# Nanobody swaps at the surface of N-alpha-acetyltransferase 20

A histidine in a loop of the target, N-alpha-acetyltransferase 20, marked the site studied here, with arginines nearby and helices alongside. The binder was a nanobody. The structures and binding effects described, however plausible, were computed rather than measured.

Target sequence: MTTIRPFDVFDLFRFNNTNLDPLTETYGFTFYLQYLINHGEYFQVCEHPNGEIMGYVMGKAEGENEYWHGHVTAVTVAPTYRRLHLAARMMHALEEISELKKCYFVDLFVRVSNAVAINMYKSLGYVVYRRIIDYYSGENDEDAYDMRKALSRDPEKKSMISVKQPVTCDEIDLKD

Starting nanobody: EVQLVESGGGLVQAGGSLRLSCVASGIDLDDYLIAWYRQPPGNERDWVATITDFKLRYADSVKGRFTVSRDNAKNTLYLQMNSLEPEDTATYYCWDYDDDIWGQGTLVTVSS

Backbone model:
């Protein structure tokens, strides 16, 4: 039986099947450590009965007033384990943590070209809330979808009413 | 190889019921995330319902009227549709997230 548990600092030495770049290890360690310190309750791992780490989810609670929400920073499944509903399980864990923190909604960003991930998030109850122009940098910049799912504190689902006009990164308010 | 085949669509009067089937081969439904989607005429595919081993989820537009179930012995996912409305008219698809495989779809037409 797969278990979901809080990420432990020693797990940093055990994700050999996940996307940790050795060339940015100091920066990578700082990034993961800051989440562990500041958002540890959101940092969860999926663990196989044999003790192997199968994937992880990172997130945070942020925003003010009606914009108080959970944010999915990363959800990652090791290639050898992607057939076990792990992304859905980790997203559910993050949503439950966000409910406990009295968040109004959960959001995430995804490349507009990533149809499989977009369909997966839709199947978990997320909708496209807005489009963010050139959110992802690269050889060719790419837009993101900002996808949202209302939680029980937003019973009228006001947080999910879409914005038709695309926005830029500069237009994204800190209160989001 | 993974294949999904939907069936059970047809013409039905408003207020009626239909049960759709999605027969899977090449996978065990118990191990996979499978979802129902529908595509109304001239529109994009909309999510309908999802079943995993730990949770059932439904779109608000169908909650209370549609029920997802599965029969692992037949490797079949079902969508029981009750109290059908003309707005439910669409081609219904099942989708396997892990393999990104869609069925061919089954058409449901709800007349008033």
């Amino acid at each position: 039986m797969t278990t979901i548990r809080p990420f432990d600092v020693f797990d940093l030495f055990r994700f050999n099947n996940t996307n940790l770049d050795p060339l940015t290890e100091t920066y990578g360690f700082t990034f993961y450590l800051q989440y562990l310190i500041n958002h540890g309750e959101y940092f969860q791992v999926c663990e196989h009965p044999n003790g192997e780490i199968m994937g992880y989810v990172m997130g945070k609670a942020e925003g003010e007033n009606e914009y108080w929400h959970g944010h999915v920073t990363a959800v990652t499944v090791a290639p050898t384990y992607r057939r076990l509903h792990l992304a859905a399980r980790m997203m559910h864990a993050l949503e439950e943590i966000s409910e406990l923190k009295k968040c109004y909604f959960v959001d995430l960003f995804v490349r507009v070209s990533n149809a499989v991930a977009i369909n997966m998030y839709k199947s978990l109850g997320y909708v496209v809330y807005r489009r963010i122009i050139d959110y992802y940098s690269g050889e060719n910049d790419e837009d993101a979808y900002d996808m949202r799912k209302a939680l029980s504190r937003d019973p009228e689902k006001k947080s999910m009413i879409s914005v038709k006009q695309p926005v830029t990164c500069d237009e994204i308010d800190l209160k989001d | 190889e993974v294949q999904l085949v939907e069936s059970g669509g047809g013409l039905v009067q408003a207020g009626g019921s239909l049960r759709l089937s999605c027969v899977a081969s090449g996978i065990d439904l118990d191990d996979y995330l499978i979802a129902w989607y529908r595509q109304p005429p001239g529109n994009e595919r909309d999510w309908v319902a999802t079943i995993t081993d730990f949770k059932l989820r439904y779109a608000d537009s169908v909650k209370g009227r549609f029920t997802v179930s599965r029969d692992n012995a037949k490797n079949t996912l079902y969508l029981q549709m009750n109290s059908l409305e003309p707005e439910d008219t669409a081609t219904y698809y099942c989708w396997d997230y892990d393999d990104d495989i869609w069925g061919q779809g089954t058409l449901v037409t709800v007349s008033s």

Numbering is sequential along each chain, not by an antibody scheme. Each design was compared with the reference, the best design up to that point. Swapped residues always belong to the binder, and the residues they touched to the target.

## Ile34→Leu/Phe54→Trp

Ile34, in CDR1, had no stable contact, while Phe54, in CDR2, rested on the helical residues Ala88, Arg89 and His92. According to the structural model, the swaps decreased binding. The variant could not be placed reliably, leaving the cause unclear, and the starting nanobody remained the reference.

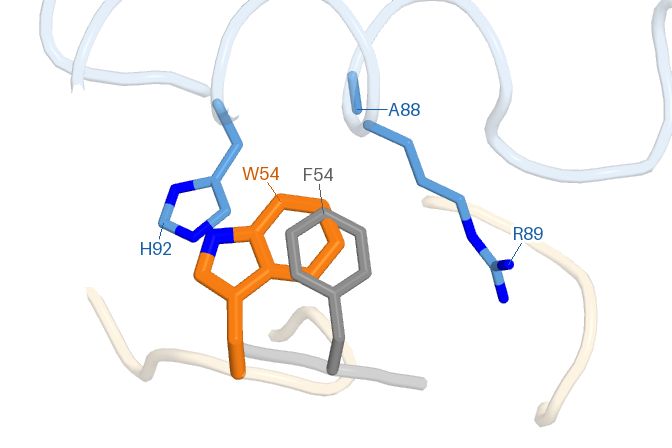
Phe54→Trp beside Ala88, Arg89 and His92, with the old side chain gray, the new one orange and target residues blue. The close-ups each come from a single predicted structure, whose polar contacts are dashed; the text goes by what most predictions agree on, which may be fewer bonds.

## Phe54→Trp/Arg57→His

Phe54 was swapped again, now with CDR2's Arg57, which lay against Leu124 and near the like-charged Lys149. Binding-wise, the variant was predicted to be greatly improved, and it became the reference. Trp54 kept the helix contacts and added a hydrogen bond to His92, while His57 only grazed Ser123 and Leu124. The indole's combination of broad surface and hydrogen bonding may have helped, as may relief of charge repulsion.

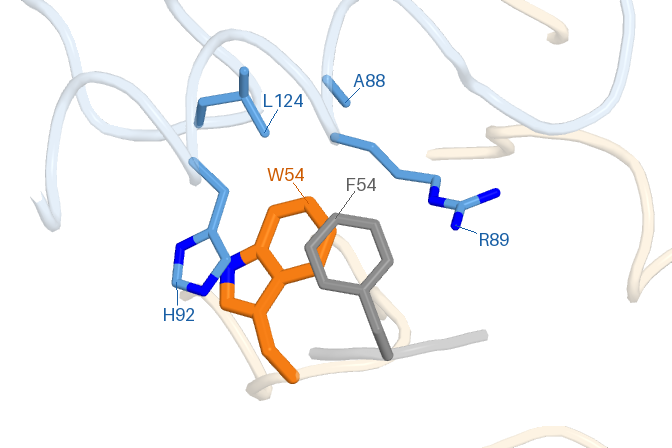
Phe54→Trp with target residues Ala88, Arg89, His92 and Leu124.

## Tyr32→Glu/Asp98→Leu

Tyr32, in CDR1, leaned on Arg83, and Asp98, in CDR3, on Arg82. Predicted binding after the swaps was weaker, and they were dropped. Glu32 formed a salt bridge with Arg83 and a backbone hydrogen bond to His85, and Leu98 touched both arginines. Losing an acid beside this basic loop may have outweighed those gains.

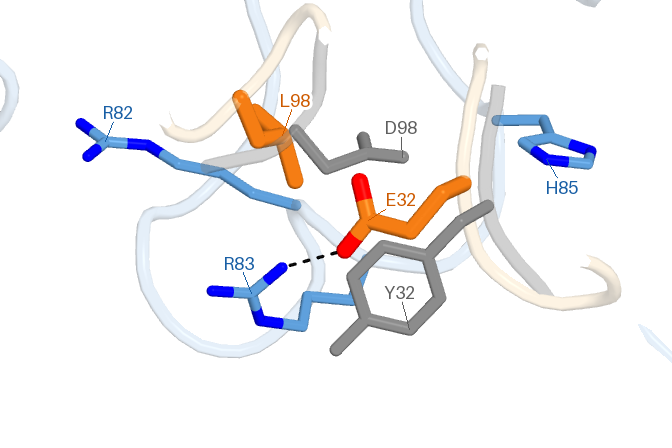
Asp98→Leu and Tyr32→Glu with target residues Arg82, Arg83 and His85.

## Tyr32→His/Leu33→Trp

Tyr32 contacted Arg83, while its neighbor Leu33 brushed His85, Ala88 and Met120. In the model, the swaps sharply decreased binding, and neither was kept. Trp33 spread across His85, Ala88, Met120, Ser123 and Leu124, but His32 left Arg83 and the binder's Tyr97 lost Ala87. The bulky indole may have gained contact at its neighbors' expense.

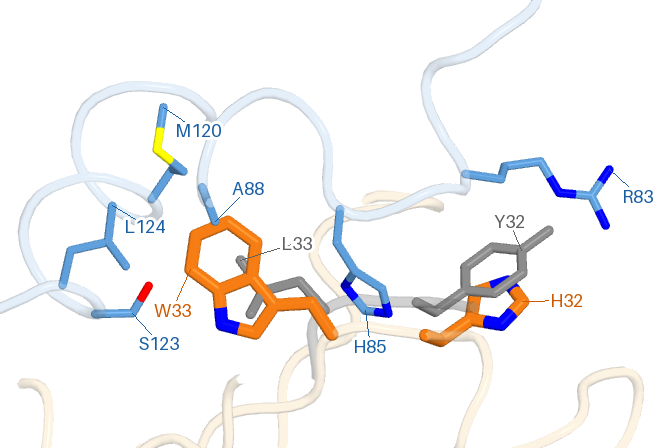
Leu33→Trp and Tyr32→His with target residues Arg83, His85, Ala88, Met120, Ser123 and Leu124.

## Ala35→Tyr/Tyr97→Phe

Ala35, in CDR1, lightly touched Ser123, and Tyr97, in CDR3, covered Ala87, Val116 and Met120. The variant's computed binding was severely impaired, so the reference stood. No dependable pose emerged. A ring may not have fitted in place of the alanine, though the lost hydroxyl at position 97 could also have mattered.

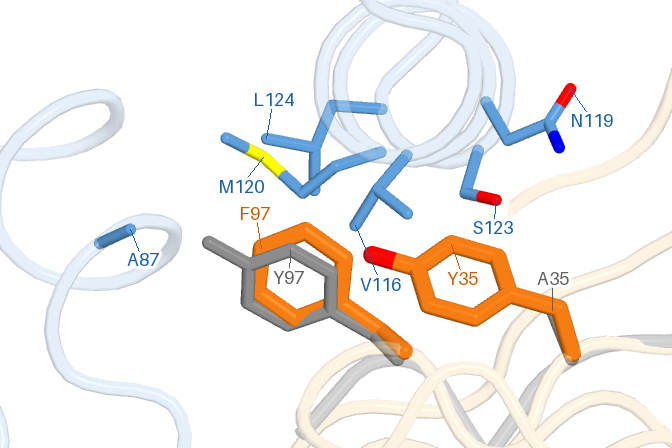
Tyr97→Phe and Ala35→Tyr, laid onto the earlier design's pose, with target residues Ala87, Val116, Asn119, Met120, Ser123 and Leu124.

## Leu33→Glu/Asp100→Val

Leu33 sat at the edge of His85, Ala88 and Met120, and CDR3's Asp100 lay against Val116. Binding after the swaps was predicted to be much weaker, and both were discarded. The model found no convincing arrangement. One possible cause was the cost of placing a charge near the nonpolar Ala88 and Met120.

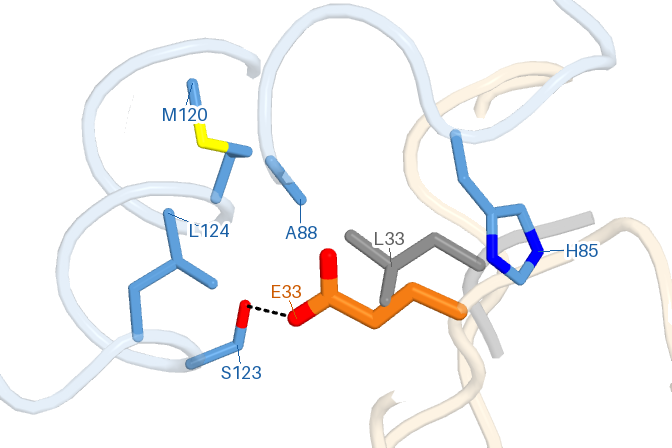
Leu33→Glu with target residues His85, Ala88, Met120, Ser123 and Leu124.

## Tyr32→Val/Trp95→Leu

Tyr32 met Arg83, while Trp95, in CDR3, spanned Val116, Asn119 and Met120 along one helix. According to the model, the swaps greatly decreased binding, leaving the reference unchanged. Val32 touched Arg82 instead, Leu95 held no lasting contact, and the binder's framework Tyr37 lost its hydrogen bond to the Asn119 backbone. Leucine was probably too small to cover this helix face.

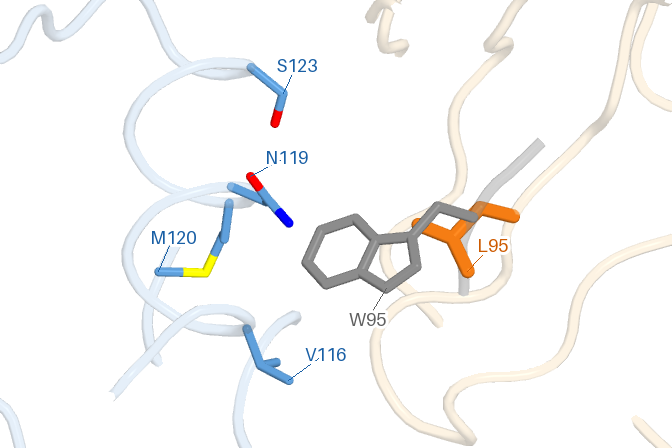
Trp95→Leu with target residues Val116, Asn119, Met120 and Ser123.

## Asp53→Gln/Tyr97→Phe

Asp53, in CDR2, hydrogen-bonded to His85, and Tyr97 rested on Ala87, Val116 and Met120. Binding-wise, the variant was predicted to be badly impaired and was set aside. Its position on the target was uncertain. The lost acid was a plausible cause, but both designs containing Phe97 had now fared poorly.

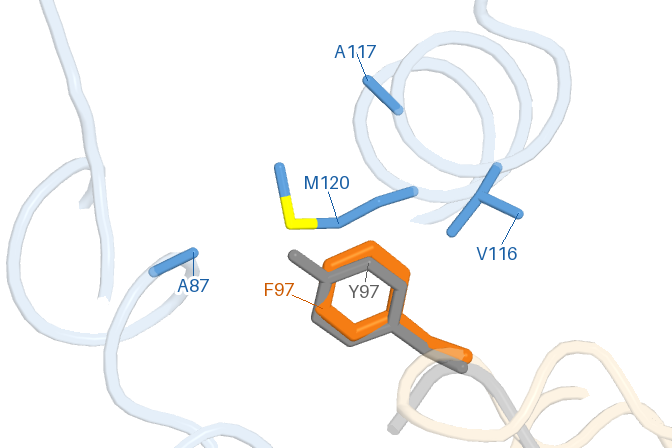
Tyr97→Phe with target residues Ala87, Val116, Ala117 and Met120.

## Thr50→Ser/His57→Asn

In CDR2, Thr50 lay against Ser123 and hydrogen-bonded to its backbone, while His57 skimmed Ser123 and Leu124. Modelled binding after the swaps was far weaker, and the reference was retained. Ser50 preserved the threonine's interactions, and Asn57 added a hydrogen bond to the same backbone. The contacts did not explain the loss.

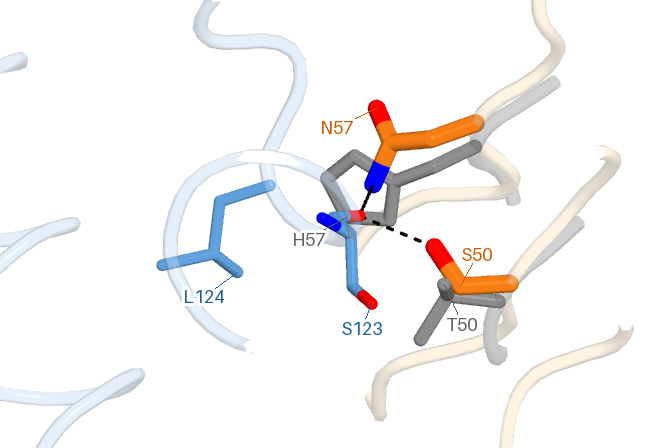
Thr50→Ser and His57→Asn with target residues Ser123 and Leu124.

## Ala35→His/Asp53→Ser

Ala35 was just within reach of Ser123, and Asp53 made its hydrogen bond to His85. The model indicated that the swaps strongly decreased binding, so neither was adopted. No reliable complex was obtained. Crowding at position 35 and loss of the acid at 53 both fitted earlier results and could not be separated.

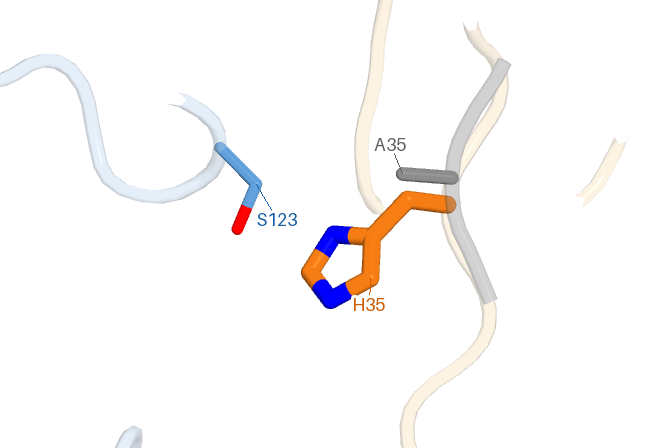
Ala35→His with target residue Ser123.

## Tyr32→Arg/Lys55→Gly

Tyr32 lay against Arg83, whereas CDR2's Lys55 had no persistent partner in the reference. The variant's predicted binding was improved, and it became the new reference. Arg32 stayed against Arg83 despite their like charges, and Gly55 made no stable contact. These contacts did not account for the gain, although glycine might have eased the loop conformation beside the binder's Trp54.

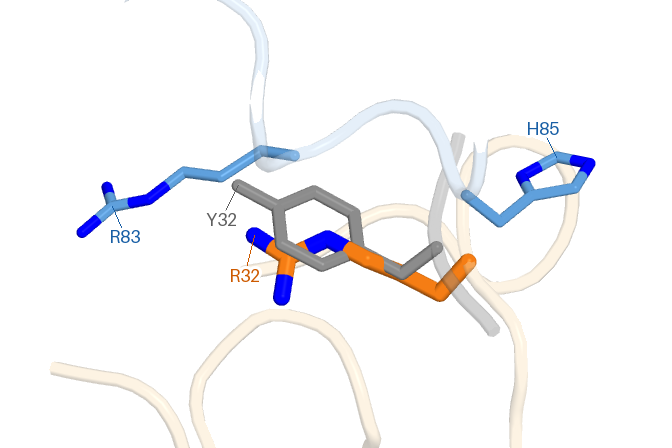
Tyr32→Arg with target residues Arg83 and His85.

## Trp54→Gln/Asp98→Gln

Trp54 covered Ala88, Arg89 and His92, hydrogen-bonding to the last. Asp98 now touched Arg83 and hydrogen-bonded to the His85 backbone. Binding after the swaps was computed to be much weaker, and they were dropped. Gln54 kept the bond to His92 but lost Ala88. Gln98 lay along Arg82 and Arg83 without the bond to His85, and the binder's Asp99 lost its salt bridge to Arg83. Reduced helix coverage and reduced negative charge could both have contributed.

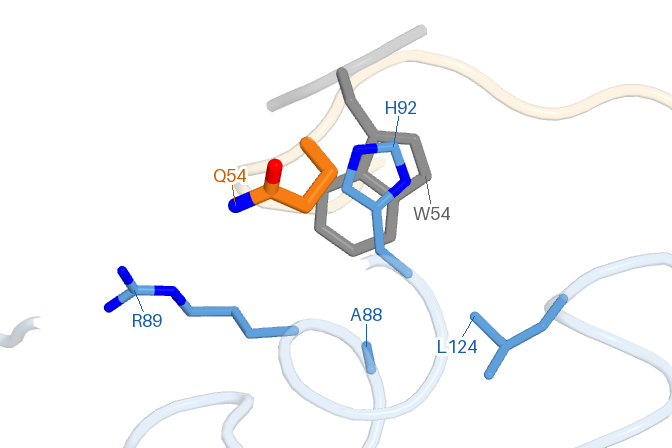
Trp54→Gln with target residues Ala88, Arg89, His92 and Leu124.

## Arg32→Tyr/Trp95→Ser

Arg32 sat against Arg83, and Trp95 against Val116, Asn119 and Met120. According to the structural model, the swaps greatly decreased binding, so the reference stood. Tyr32 still reached Arg83, but Ser95 made no steady contact, and the binder's Tyr37 lost its hydrogen bonds to Asn119 and Ser123. The resemblance to the Leu95 design suggested that the tryptophan also helped seat the framework.

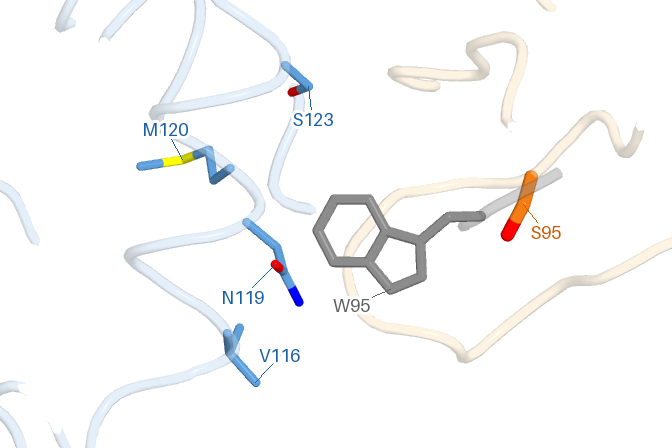
Trp95→Ser with target residues Val116, Asn119, Met120 and Ser123.

## Asp30→Glu/Asp98→Glu

Asp30, in CDR1, grazed His85, while Asp98 contacted Arg83 and the His85 backbone. Binding-wise, the variant was predicted to be essentially unchanged, and the reference was kept. Glu30 remained peripheral, and Glu98 preserved the aspartate's interactions while also resting against His85. This loop appeared to tolerate a longer side chain that retained the charge.

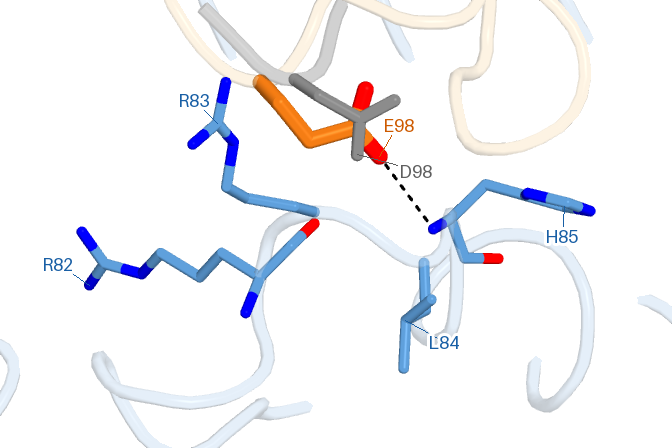
Asp98→Glu with target residues Arg82, Arg83, Leu84 and His85.

## Leu33→Ser/Trp54→Met

Leu33 now rested on His85, and Trp54 on Ala88, Arg89 and His92. Predicted binding after the swaps was far weaker, and neither was carried forward. Ser33 touched Leu84 instead, while Met54 lost both Ala88 and the hydrogen bond to His92. A flexible chain seemed a poor substitute for the indole, though the smaller residue at 33 may have shared responsibility.

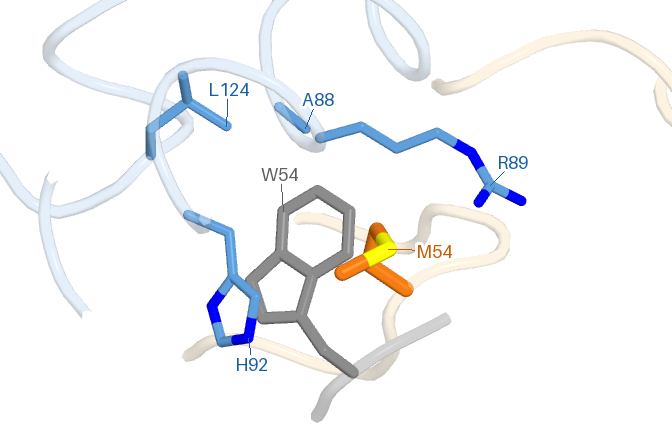
Trp54→Met with target residues Ala88, Arg89, His92 and Leu124.

## Trp54→His/Trp95→Leu

Trp54 lay on the helix bearing Ala88, Arg89 and His92, and Trp95 on that bearing Val116, Asn119 and Met120. In the model, the swaps severely decreased binding, and both were discarded. The variant could not be positioned with confidence. Shrinking both side chains probably removed too much contact surface.

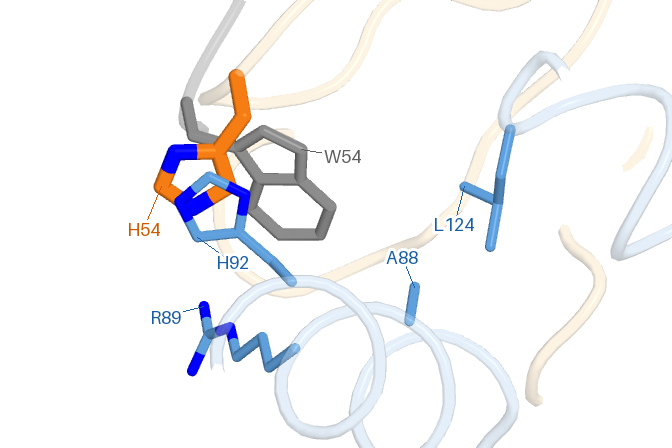
Trp54→His with target residues Ala88, Arg89, His92 and Leu124.

## Asp30→Glu/Ile34→Leu

Asp30 only brushed His85, and Ile34 had no regular partner. The variant's modelled binding was improved, making it the reference. Neither new side chain held a steady contact. Elsewhere in the binder, Thr50 settled against Ser123, Tyr37 shifted a hydrogen bond to that residue's backbone, Tyr97 reached His85, and Arg32 escaped the charge of Arg83. The benefit was probably indirect and context-dependent, since each swap had appeared earlier in a design that brought no gain.

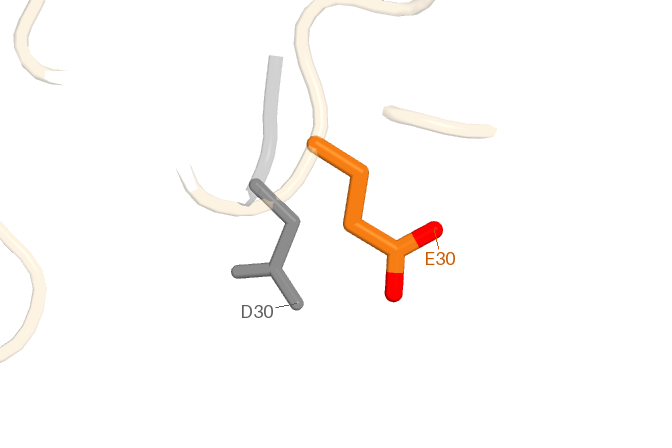
Asp30→Glu, with no target residue close enough to be drawn.

## Ala35→Asn/Asp98→Phe

Ala35 lightly touched Ser123, and Asp98 lay against Arg83 and His85, hydrogen-bonding to the latter. Binding after the swaps was predicted to be much weaker, and the reference stood. No trustworthy pose was found. The result was consistent with limited room at position 35 and a preference for an acid at 98.

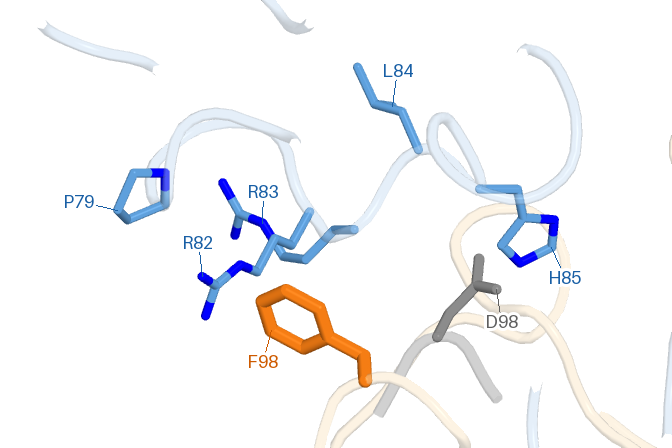
Asp98→Phe with target residues Pro79, Arg82, Arg83, Leu84 and His85.

## The overall best design

The best design carried Asp30→Glu/Tyr32→Arg/Ile34→Leu/Phe54→Trp/Lys55→Gly/Arg57→His. Its interface was modelled with confidence, and its predicted binding was far stronger than that of the starting nanobody.

Final sequence: EVQLVESGGGLVQAGGSLRLSCVASGIDLEDRLLAWYRQPPGNERDWVATITDWGLHYADSVKGRFTVSRDNAKNTLYLQMNSLEPEDTATYYCWDYDDDIWGQGTLVTVSS

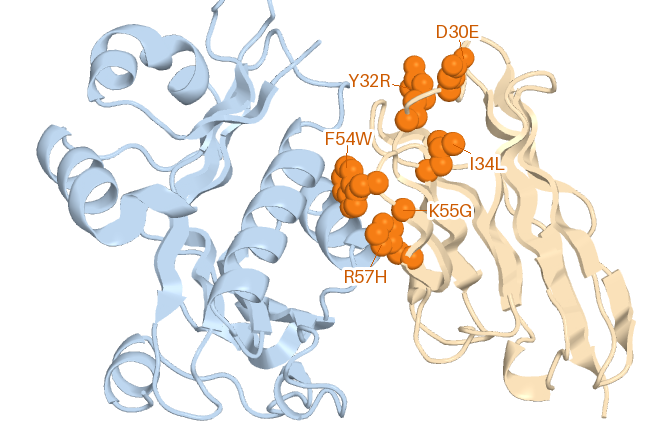
The whole final complex, with the target pale blue, the binder pale orange and side chains that differ from the start as orange spheres.

## What the predictions favored

Because every design combined two swaps, individual preferences remained inferences. The predictions favored large aromatic side chains on the target helices: Trp54 against Ala88, Arg89 and His92, Trp95 against Asn119 and Met120, and Tyr97 against His85, Val116 and Met120. Around the basic residues they favored acids, with Asp53 paired with Arg89, and aspartate or glutamate at 98 beside Arg83 and His85. The binder's Leu33 rested on His85, and its Thr50 hydrogen-bonded to the Ser123 backbone.

Several binder positions contributed without ever being swapped. Tyr37 hydrogen-bonded to the backbone of Asn119 and Ser123, Trp47 covered Lys122, Ser123 and Gly125, and Asp60 and Asp99 formed salt bridges with Lys157 and Arg83, respectively.

The predictions argued against shrinking either tryptophan at 54 or 95, enlarging Ala35, neutralizing position 53 or 98, removing the Tyr97 hydroxyl, or making Leu33 bulky or polar. They favored preserving this aromatic and acidic core while varying nearby loop positions, where an added salt bridge or hydrogen bond did not by itself ensure better computed binding.